# Nanobody substitutions against an Aeromonas SPOR domain-containing protein

Target, the SPOR domain-containing protein from Aeromonas (possibly one domain of it): DREQVIDQKAERERMEREIRAELERERAEAARAKAATQTAQTAAVDGGRYMMQCAALRSQDSAESLKARIAFTAGLSSSLQVVNGAGGAVYKVMVGPFNGKAAADAANRKLQGSGISGCIPKKG

Starting nanobody, numbered sequentially along the chain: QVQLQESGGGLVQAGGSLRLSCTASGRTFSTKAFGWFRQAPGKDREFVAAIAWRFPLTDNAGSVKGRFTISRDNAKNTVYLQMNSLKPEDTAVYYCAASSIAFFVDADAYDYWGQGTQVTVSS

Folding the sequences together gives this model.
């Protein structure tokens, strides 16, 4: 059934584009955060709520494994945020919430010290 | 800069196996993850599998789960993709990619790419 195949393909492609766009924004945020860390001491105490995204994975087993490693090596709890798409689920491994940017930055340093890099702080 | 060289592609019958290799050279100290992507004619590039370089984490697309296994040899700066139970639908150019940010899923997270190696699975 060609019409059904085209509709399903188009839906899958739209969802994959949405996931790709979200991940691209997150990569850009990571690049800006990396640059800001190098200029570092922009001091301002921000008491807002923060989360960190440490990975976006296709496999739930891989996401659970990273959760376990975060707990074991960095002493931090984490949760999974699931984004469903035509190509399947994407499992985001989230750490938080943190009260204030300073708390999130401290947690990020713990994660990096444990070998878990690429976490992206997100306000909210 | 990081340079990536794939090898191990070729022609194989359905049900068969291939092992792809990707050797990294250059300034690899900042690399956090390696991934395999594939692109079949007329289709978008698709995530296949990824591996963290510094800790034991792998990820794979559902379509290859149980059939493909990604692994690494840090001493040789080499990543492998063992492909078992190959199907004609696995026919594609396979690309190795490296990232300084360990996202795994999105091709845009990967900064360095190999030239690709052709895998053709005949019925």
């Amino acid at each position: 059934d060609r019409e059904q195949v085209i509709d399903q393909k188009a839906e899958r492609e739209r969802m994959e584009r949405e996931i790709r766009a979200e991940l691209e924004r997150e990569r850009a945020e990571a690049a800006r955060a990396k640059a800001a860390t190098q200029t570092a001491q922009t001091a301002a105490v921000d008491g807002g709520r923060y989360m960190m995204q440490c990975a976006a994975l296709r496999s739930q087993d891989s996401a659970e494994s990273l959760k376990a490693r975060i707990a074991f090596t960095a002493g931090l709890s984490s949760s999974l945020q699931v984004v469903n798409g035509a190509g399947g689920a994407v499992y985001k491994v989230m750490v938080g919430p943190f009260n204030g940017k300073a708390a999130a930055d401290a947690a990020n340093r713990k994660l990096q010290g444990s070998g878990i890099s690429g976490c992206i702080p997100k306000k909210g | 800069q990081v340079q990536l060289q794939e090898s191990g592609g070729g022609l194989v019958q359905a049900g068969g196996s291939l092992r792809l290799s990707c050797t990294a050279s250059g300034r690899t100290f900042s690399t956090k993850a390696f991934g395999w992507f594939r692109q079949a004619p007329g289709k978008d590039r698709e995530f296949v599998a990824a591996i963290a370089w510094r800790f034991p984490l792998t990820d794979n697309a559902g379509s290859v789960k149980g059939r493909f296994t990604i692994s690494r040899d840090n001493a040789k700066n080499t990543v492998y993709l063992q492909m078992n139970s190959l199907k004609p639908e696995d026919t594609a150019v396979y690309y190795c990619a490296a990232s300084s940010i360990a996202f795994f899923v999105d091709a845009d997270a990967y900064d360095y790419w190999g030239q690709g190696t052709q895998v053709t699975v005949s019925s």

All structures and binding effects described here are computed predictions, and none has been measured experimentally.

## Trial 1: F55S

Replacing Phe55 in CDR2 with serine gives a far poorer predicted binder, so the starting design remains the baseline. The phenyl ring rests against target Leu66, Arg69, Gly115 and Ile116, whereas the serine variant cannot be placed reliably. A small polar side chain probably leaves too much of this patch uncovered.

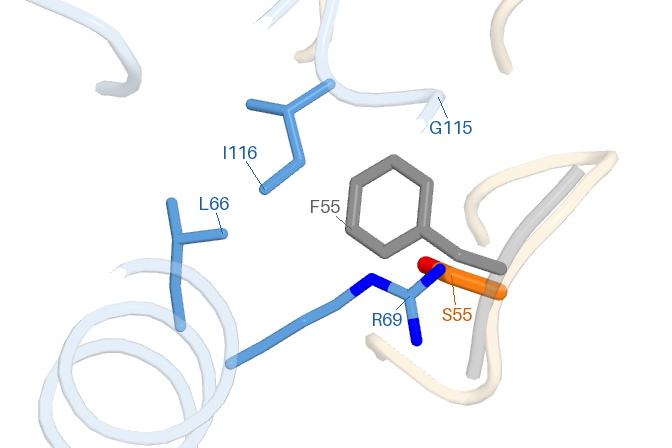
F55S laid onto the earlier pose, with the old side chain gray, the new one orange, and target Leu66, Arg69, Gly115 and Ile116 blue. Throughout, dashed lines are the polar contacts of just the one model drawn; the text counts only contacts that most of the models share.

## Trial 2: D59Y

With tyrosine in place of CDR2 Asp59, predicted binding is greatly reduced. The aspartate lies against target Leu57, Arg58 and Ser62 and hydrogen bonds to the target backbone at Arg58 and Ser59. The variant has no dependable pose, plausibly because a bulky phenol cannot reproduce the bonding geometry of a short carboxylate. Asp59 stays.

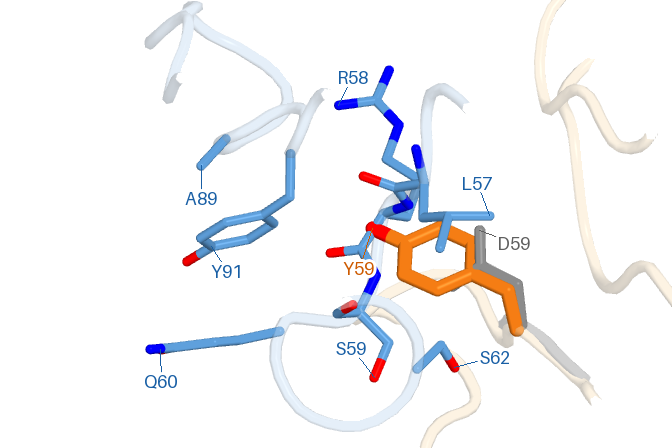
D59Y laid onto the earlier pose, with target residues including Leu57, Arg58, Ser59 and Ser62.

## Trial 3: D108E

Lengthening Asp108 in CDR3 to glutamate improves predicted binding, and the variant becomes the baseline. Neither acid keeps a steady contact with the target. The pose shifts, however, and binder Ala102 comes to touch target Ile120, so the benefit may be indirect, arising from how the loop sits.

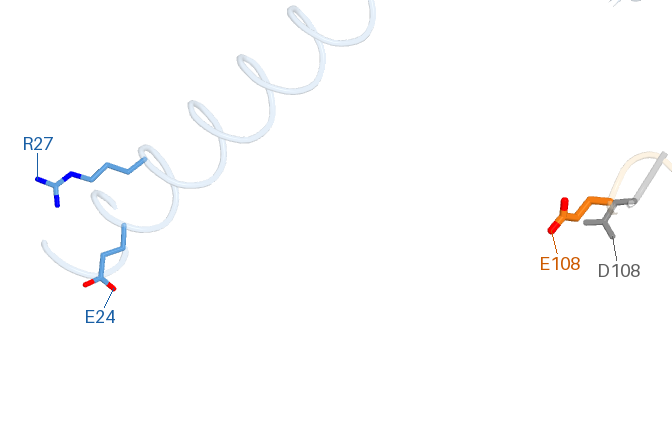
D108E, shown with target Glu24 and Arg27.

## Trial 4: A102L

Leucine for Ala102 in CDR3 makes a better predicted binder and is carried forward with D108E. Where alanine touches target Ile120, leucine settles against target Ala55 and Ile116, and its backbone hydrogen bonds to that of target Ala56. The larger nonpolar side chain likely fills this hydrophobic spot more fully.

Other binder residues adjust as the pose moves. Phe55 gains contact with target Gly115, Ile101 with target Gly118, and Phe103 with target Gln53. Phe103 also gives up its backbone bond to target Ala56 and its contact with target Leu57, while binder Pro56 leaves target Arg69.

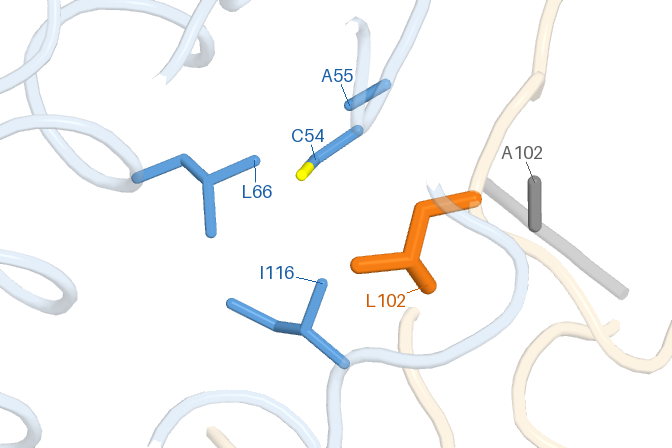
A102L, with the old binder laid onto the new pose beside target Cys54, Ala55, Leu66 and Ile116.

## Trial 5: A109I

Predicted binding is sharply reduced when CDR3 Ala109 becomes isoleucine, and the substitution is dropped. Neither residue has a lasting target contact, yet binder Leu102 loses both target Ala55 and its backbone bond to target Ala56, and binder Phe55 loses target Gly115. The branched side chain may disturb the loop's shape from outside the interface.

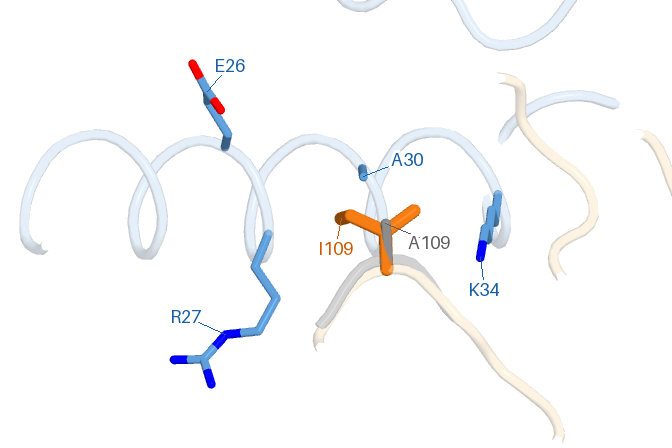
A109I, with the old binder laid onto the new pose and target Glu26, Arg27, Ala30 and Lys34 drawn.

## Trial 6: F55T

The variant with threonine at CDR2 position 55 is a much poorer predicted binder than the baseline. Phenylalanine spans target Leu66, Arg69, Gly115 and Ile116, but with threonine no trustworthy pose emerges. Like serine, it is probably too short and polar to bridge the target's helix and neighbouring loop. Phe55 is retained.

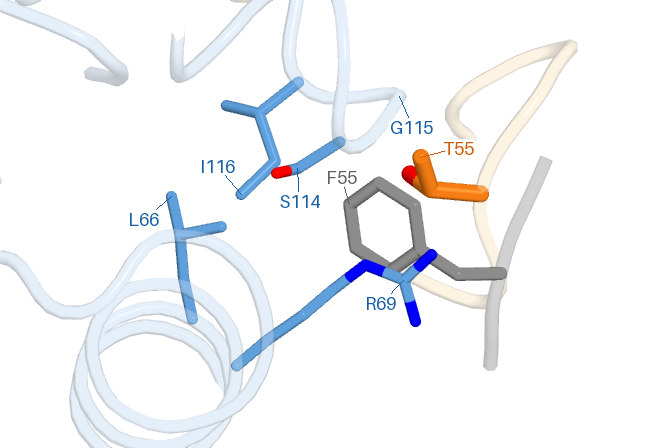
F55T among target Leu66, Arg69, Ser114, Gly115 and Ile116.

## Trial 7: I101T

Changing Ile101 in CDR3 to threonine greatly improves predicted binding, and I101T joins D108E and A102L in the baseline. Isoleucine leans on target Gly118, while threonine only grazes target Ser117 and Gly118. In the shifted pose, binder Leu102 reaches target Leu66. A smaller, more polar residue may suit this target loop and let the adjacent leucine seat better, although the contacts hardly explain the size of the gain.

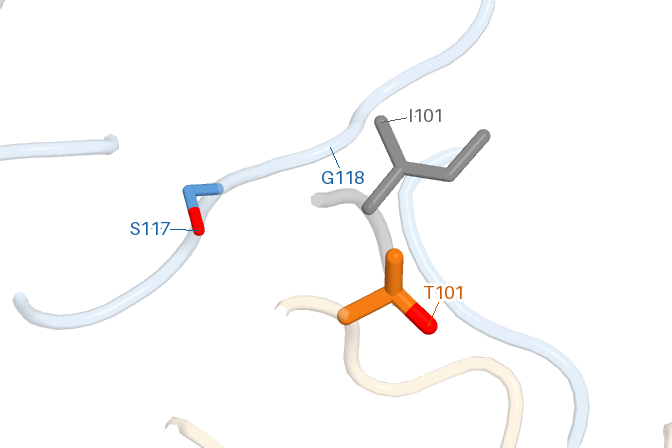
I101T beside target Ser117 and Gly118.

## Trial 8: V105G

Glycine in place of CDR3 Val105 reduces predicted binding and is not kept. Valine forms a backbone hydrogen bond with target Ala56 and nestles among target Ala56, Leu57, Arg58 and Val90. Glycine merely brushes Ala56 and Arg58, suggesting a cost in lost nonpolar surface and perhaps added flexibility. As the pose shifts, binder Leu57 meets the target's own Leu57, but binder Asp59 loses target Ser62 and binder Phe103 loses target Ala56.

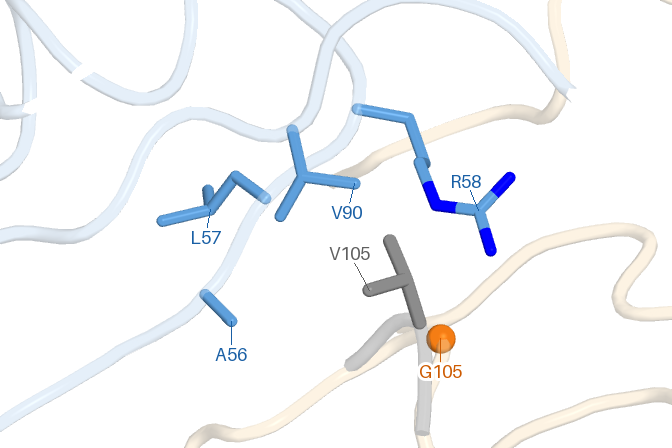
V105G with target Ala56, Leu57, Arg58 and Val90.

## Trial 9: F103D

Swapping CDR3 Phe103 for aspartate leaves predicted binding about unchanged, and the baseline stands. The ring covers target Gln53, Cys54, Ala55, Ala56 and Ile120, of which aspartate keeps only Ala56.

The pose rearranges: binder Lys32 moves from target Gly115 to Ser117, binder Pro56 reaches target Arg69, and binder Leu57 meets target Leu57. Binder Ser100 loses its backbone bond to target Ser117, and binder Leu102 leaves target Leu66. The gains may offset the losses, but the contacts give no clear explanation.

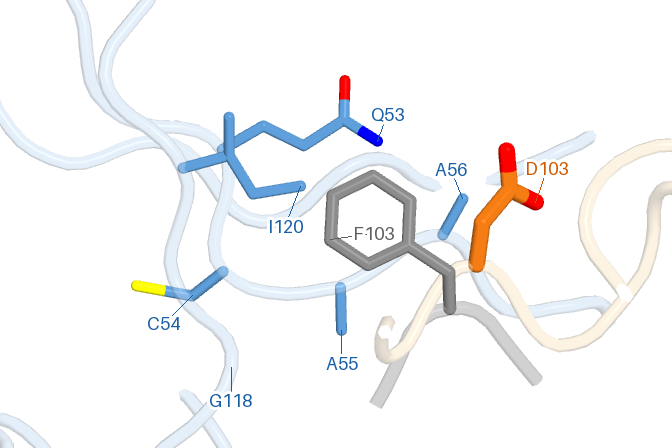
F103D with target Gln53, Cys54, Ala55, Ala56, Gly118 and Ile120.

## Trial 10: R54P

Predicted binding is essentially the same with proline replacing Arg54 in CDR2, so arginine stays. It has only a glancing contact with target Gly115, which proline meets more closely in a shifted pose. The arginine's length and positive charge appear to contribute little here.

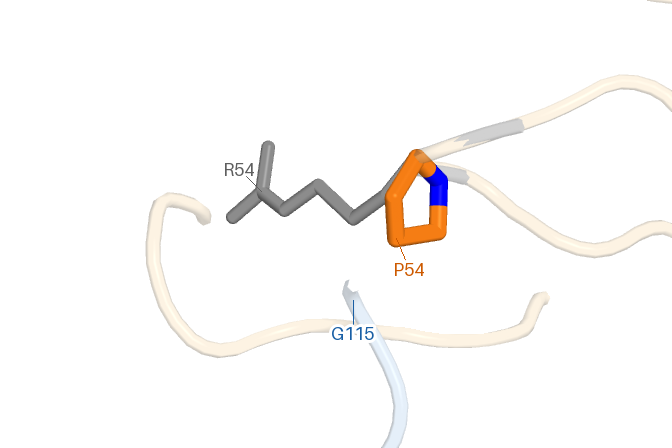
R54P next to target Gly115.

## Trial 11: F55M

Methionine for Phe55 in CDR2 yields a comparable predicted binder, which does not replace the baseline. It touches the same target residues as the ring: Leu66, Arg69, Gly115 and Ile116. The pose shifts, adding contacts near the target's N-terminus, between binder Ile51 and target Ile6 and between binder Pro56 and target Ile6 and Glu11. Set beside serine and threonine, this suggests that nonpolar bulk and reach matter more than aromaticity.

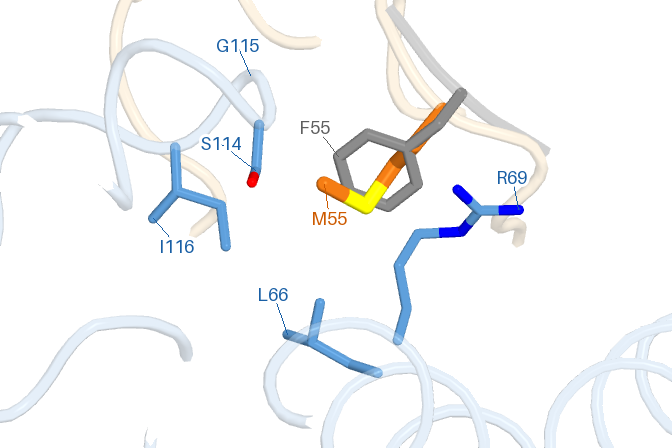
F55M, with the old binder laid onto the new pose among target Leu66, Arg69, Ser114, Gly115 and Ile116.

## Trial 12: Y110Q

Turning CDR3 Tyr110 into glutamine makes no appreciable difference to predicted binding, and the baseline holds. Although the pose moves, neither side chain engages the target consistently, which fits a position whose aromatic ring is dispensable.

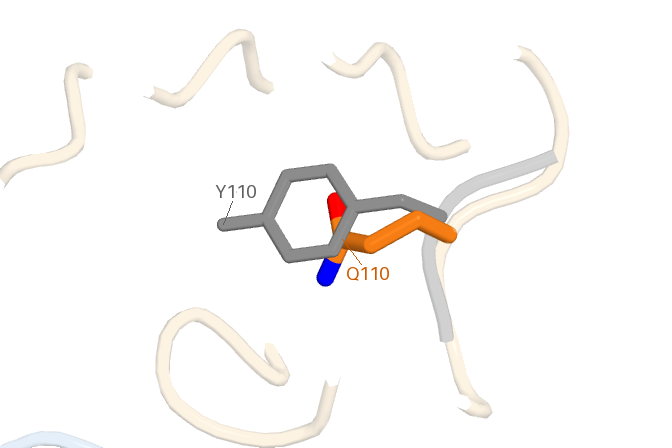
Y110Q, with no target residue near enough to draw.

## Trial 13: S100D

With aspartate substituted for Ser100 in CDR3, predicted binding is roughly unchanged, so serine remains. Both residues hydrogen bond to target Ser117 through their backbone, despite a shift in pose. The tolerance probably reflects a bond that does not depend on the side chain.

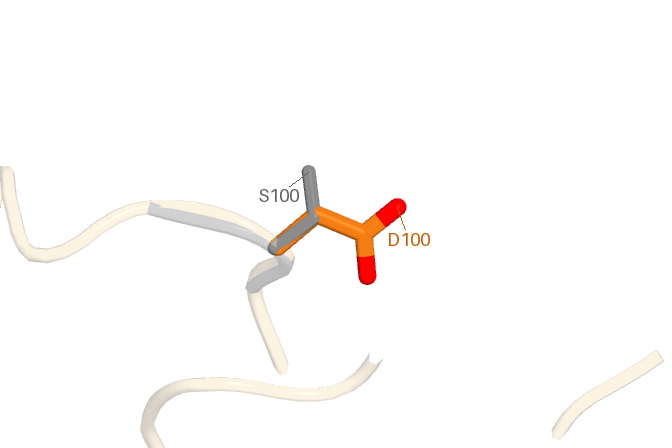
S100D, with the old binder laid onto the new pose and no target residue near enough to draw.

## Trial 14: F104K

Lysine in place of CDR3 Phe104 produces a far poorer predicted binder and is discarded. Phenylalanine lies against target Leu57 and makes a backbone hydrogen bond with target Ala56. Lysine keeps neither interaction, only skimming target Gln53 through Ala56 and Gly118. A flexible, charged side chain seems ill suited to this nonpolar stretch of strand.

CDR3 also sits differently: binder Thr101 meets target Gly118, and binder Leu102 and Phe103 gain backbone bonds to target Ser117 and Ala56, respectively. Meanwhile binder Lys32 loses target Gly115, binder Asp59 loses target Ser62, and binder Leu102 loses target Ala55.

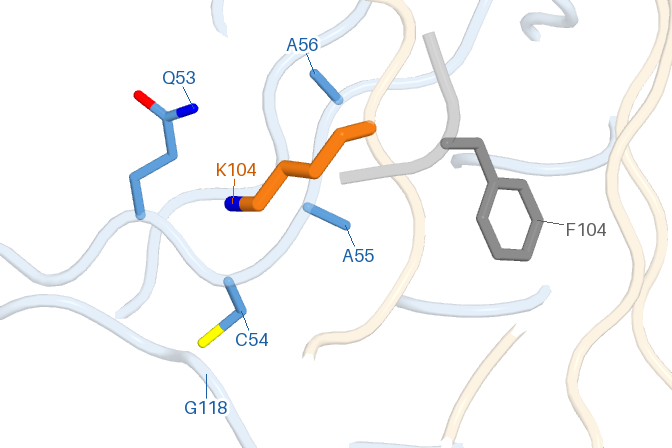
F104K, with the old binder laid onto the new pose beside target Gln53, Cys54, Ala55, Ala56 and Gly118.

## Trial 15: V105R

Predicted binding is severely reduced by arginine at CDR3 position 105, so valine is kept. Valine fits against target Ala56, Leu57, Arg58 and Val90 and bonds to the Ala56 backbone, while the arginine variant finds no reliable placement. Crowding and charge repulsion from target Arg58 are both plausible causes.

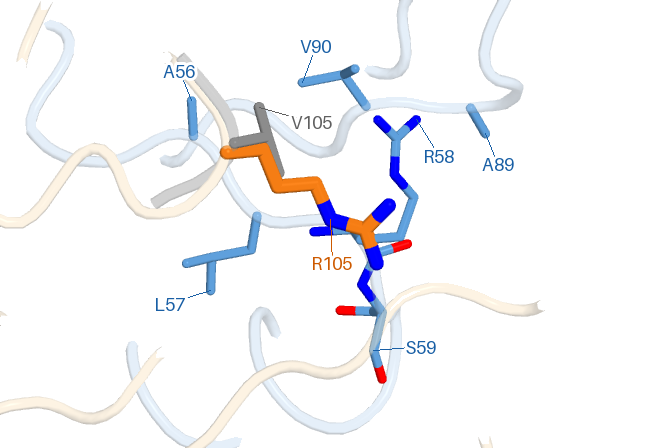
V105R laid onto the earlier pose, with target residues including Ala56, Leu57, Arg58 and Val90.

## Trial 16: L102W

Enlarging CDR3 Leu102 to tryptophan leaves predicted binding much as it is, and leucine stays. Tryptophan preserves the contacts with target Ala55, Leu66 and Ile116 and the backbone bond to target Ala56, and adds target Gly118. In the altered pose, binder Lys32 loses target Gly115, and binder Leu57 and Asp59 lose target Ser62. The site evidently accepts a larger hydrophobic group, with any gain perhaps cancelled elsewhere.

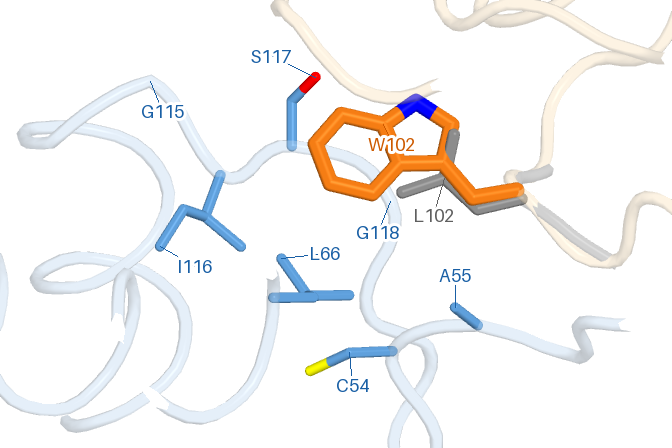
L102W, with the old binder laid onto the new pose among target residues including Ala55, Leu66, Ile116 and Gly118.

## Trial 17: F103N

Asparagine for Phe103 in CDR3 makes a poorer predicted binder and is not adopted. Of the ring's contacts with target Gln53 through Ala56 and Ile120, only Ala56 survives. With the change in pose, binder Pro56 reaches target Ile6 and Glu11, and binder Thr58 reaches target Ile6. Binder Lys32 leaves target Gly115, and binder Val105 loses its backbone bond to target Ala56. Since aspartate is tolerated here, that broken bond may matter more than the missing ring.

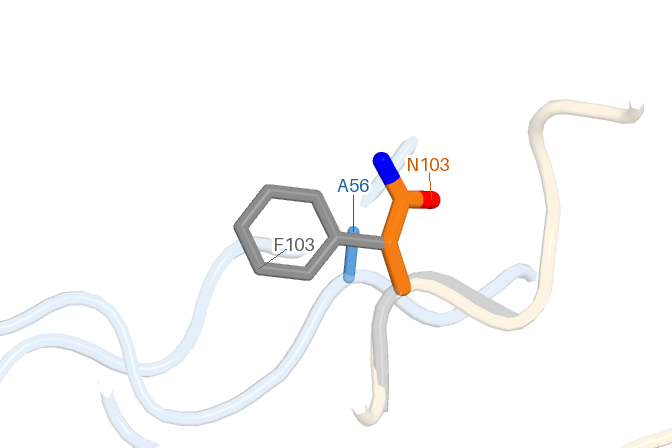
F103N, with the old binder laid onto the new pose next to target Ala56.

## Trial 18: V105Y

When CDR3 Val105 becomes tyrosine, predicted binding is reduced and the baseline is retained. Tyrosine still touches target Ala56, Arg58 and Val90, but lacks valine's contact with target Leu57 and its backbone bond to target Ala56. The pose shifts, and binder Asp59 parts from target Ser62. The ring is probably too large to let the backbones approach closely.

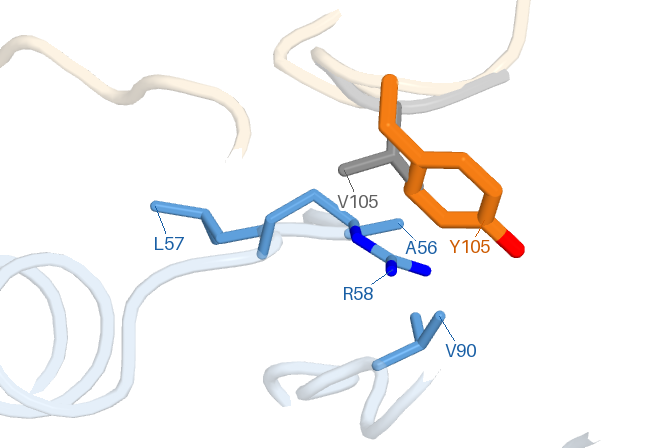
V105Y with target Ala56, Leu57, Arg58 and Val90.

## The final design: I101T, A102L and D108E

The best design overall is the baseline established in trial 7, a far better predicted binder than the starting nanobody. All of its substitutions lie in CDR3, and its interface is modelled with confidence.

Final sequence: QVQLQESGGGLVQAGGSLRLSCTASGRTFSTKAFGWFRQAPGKDREFVAAIAWRFPLTDNAGSVKGRFTISRDNAKNTVYLQMNSLKPEDTAVYYCAASSTLFFVDAEAYDYWGQGTQVTVSS

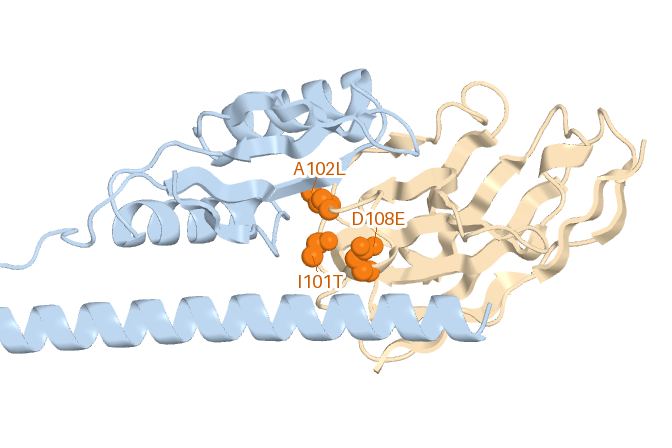
The whole final complex, with the target pale blue, the binder pale orange, and the side chains from I101T, A102L and D108E as orange spheres.

## What this target wants from a binder

The predictions favor a CDR3 that runs along the target strand around Ala56, with backbone hydrogen bonds from binder residues 102, 104 and 105. Position 102 suits a sizeable hydrophobic side chain, leucine or tryptophan, against target Ala55, Leu66 and Ile116. Phenylalanine is strongly preferred to lysine at 104, and compact, nonpolar valine to glycine, tyrosine or arginine at 105. Threonine is favored over isoleucine at 101. Position 103 is less clear, since aspartate matches phenylalanine but asparagine does not.

In CDR2, the predictions favor phenylalanine or methionine at 55 to cover target Leu66, Arg69 and Ile116, and aspartate at 59 to bond with the target backbone at Arg58 and Ser59. They disfavor small polar residues at 55 and tyrosine at 59.

Binder positions 54, 100 and 110 each tolerate the one substitution tried. Positions without steady contacts still deserve care: predicted binding is improved by glutamate at 108 and greatly reduced by isoleucine at 109.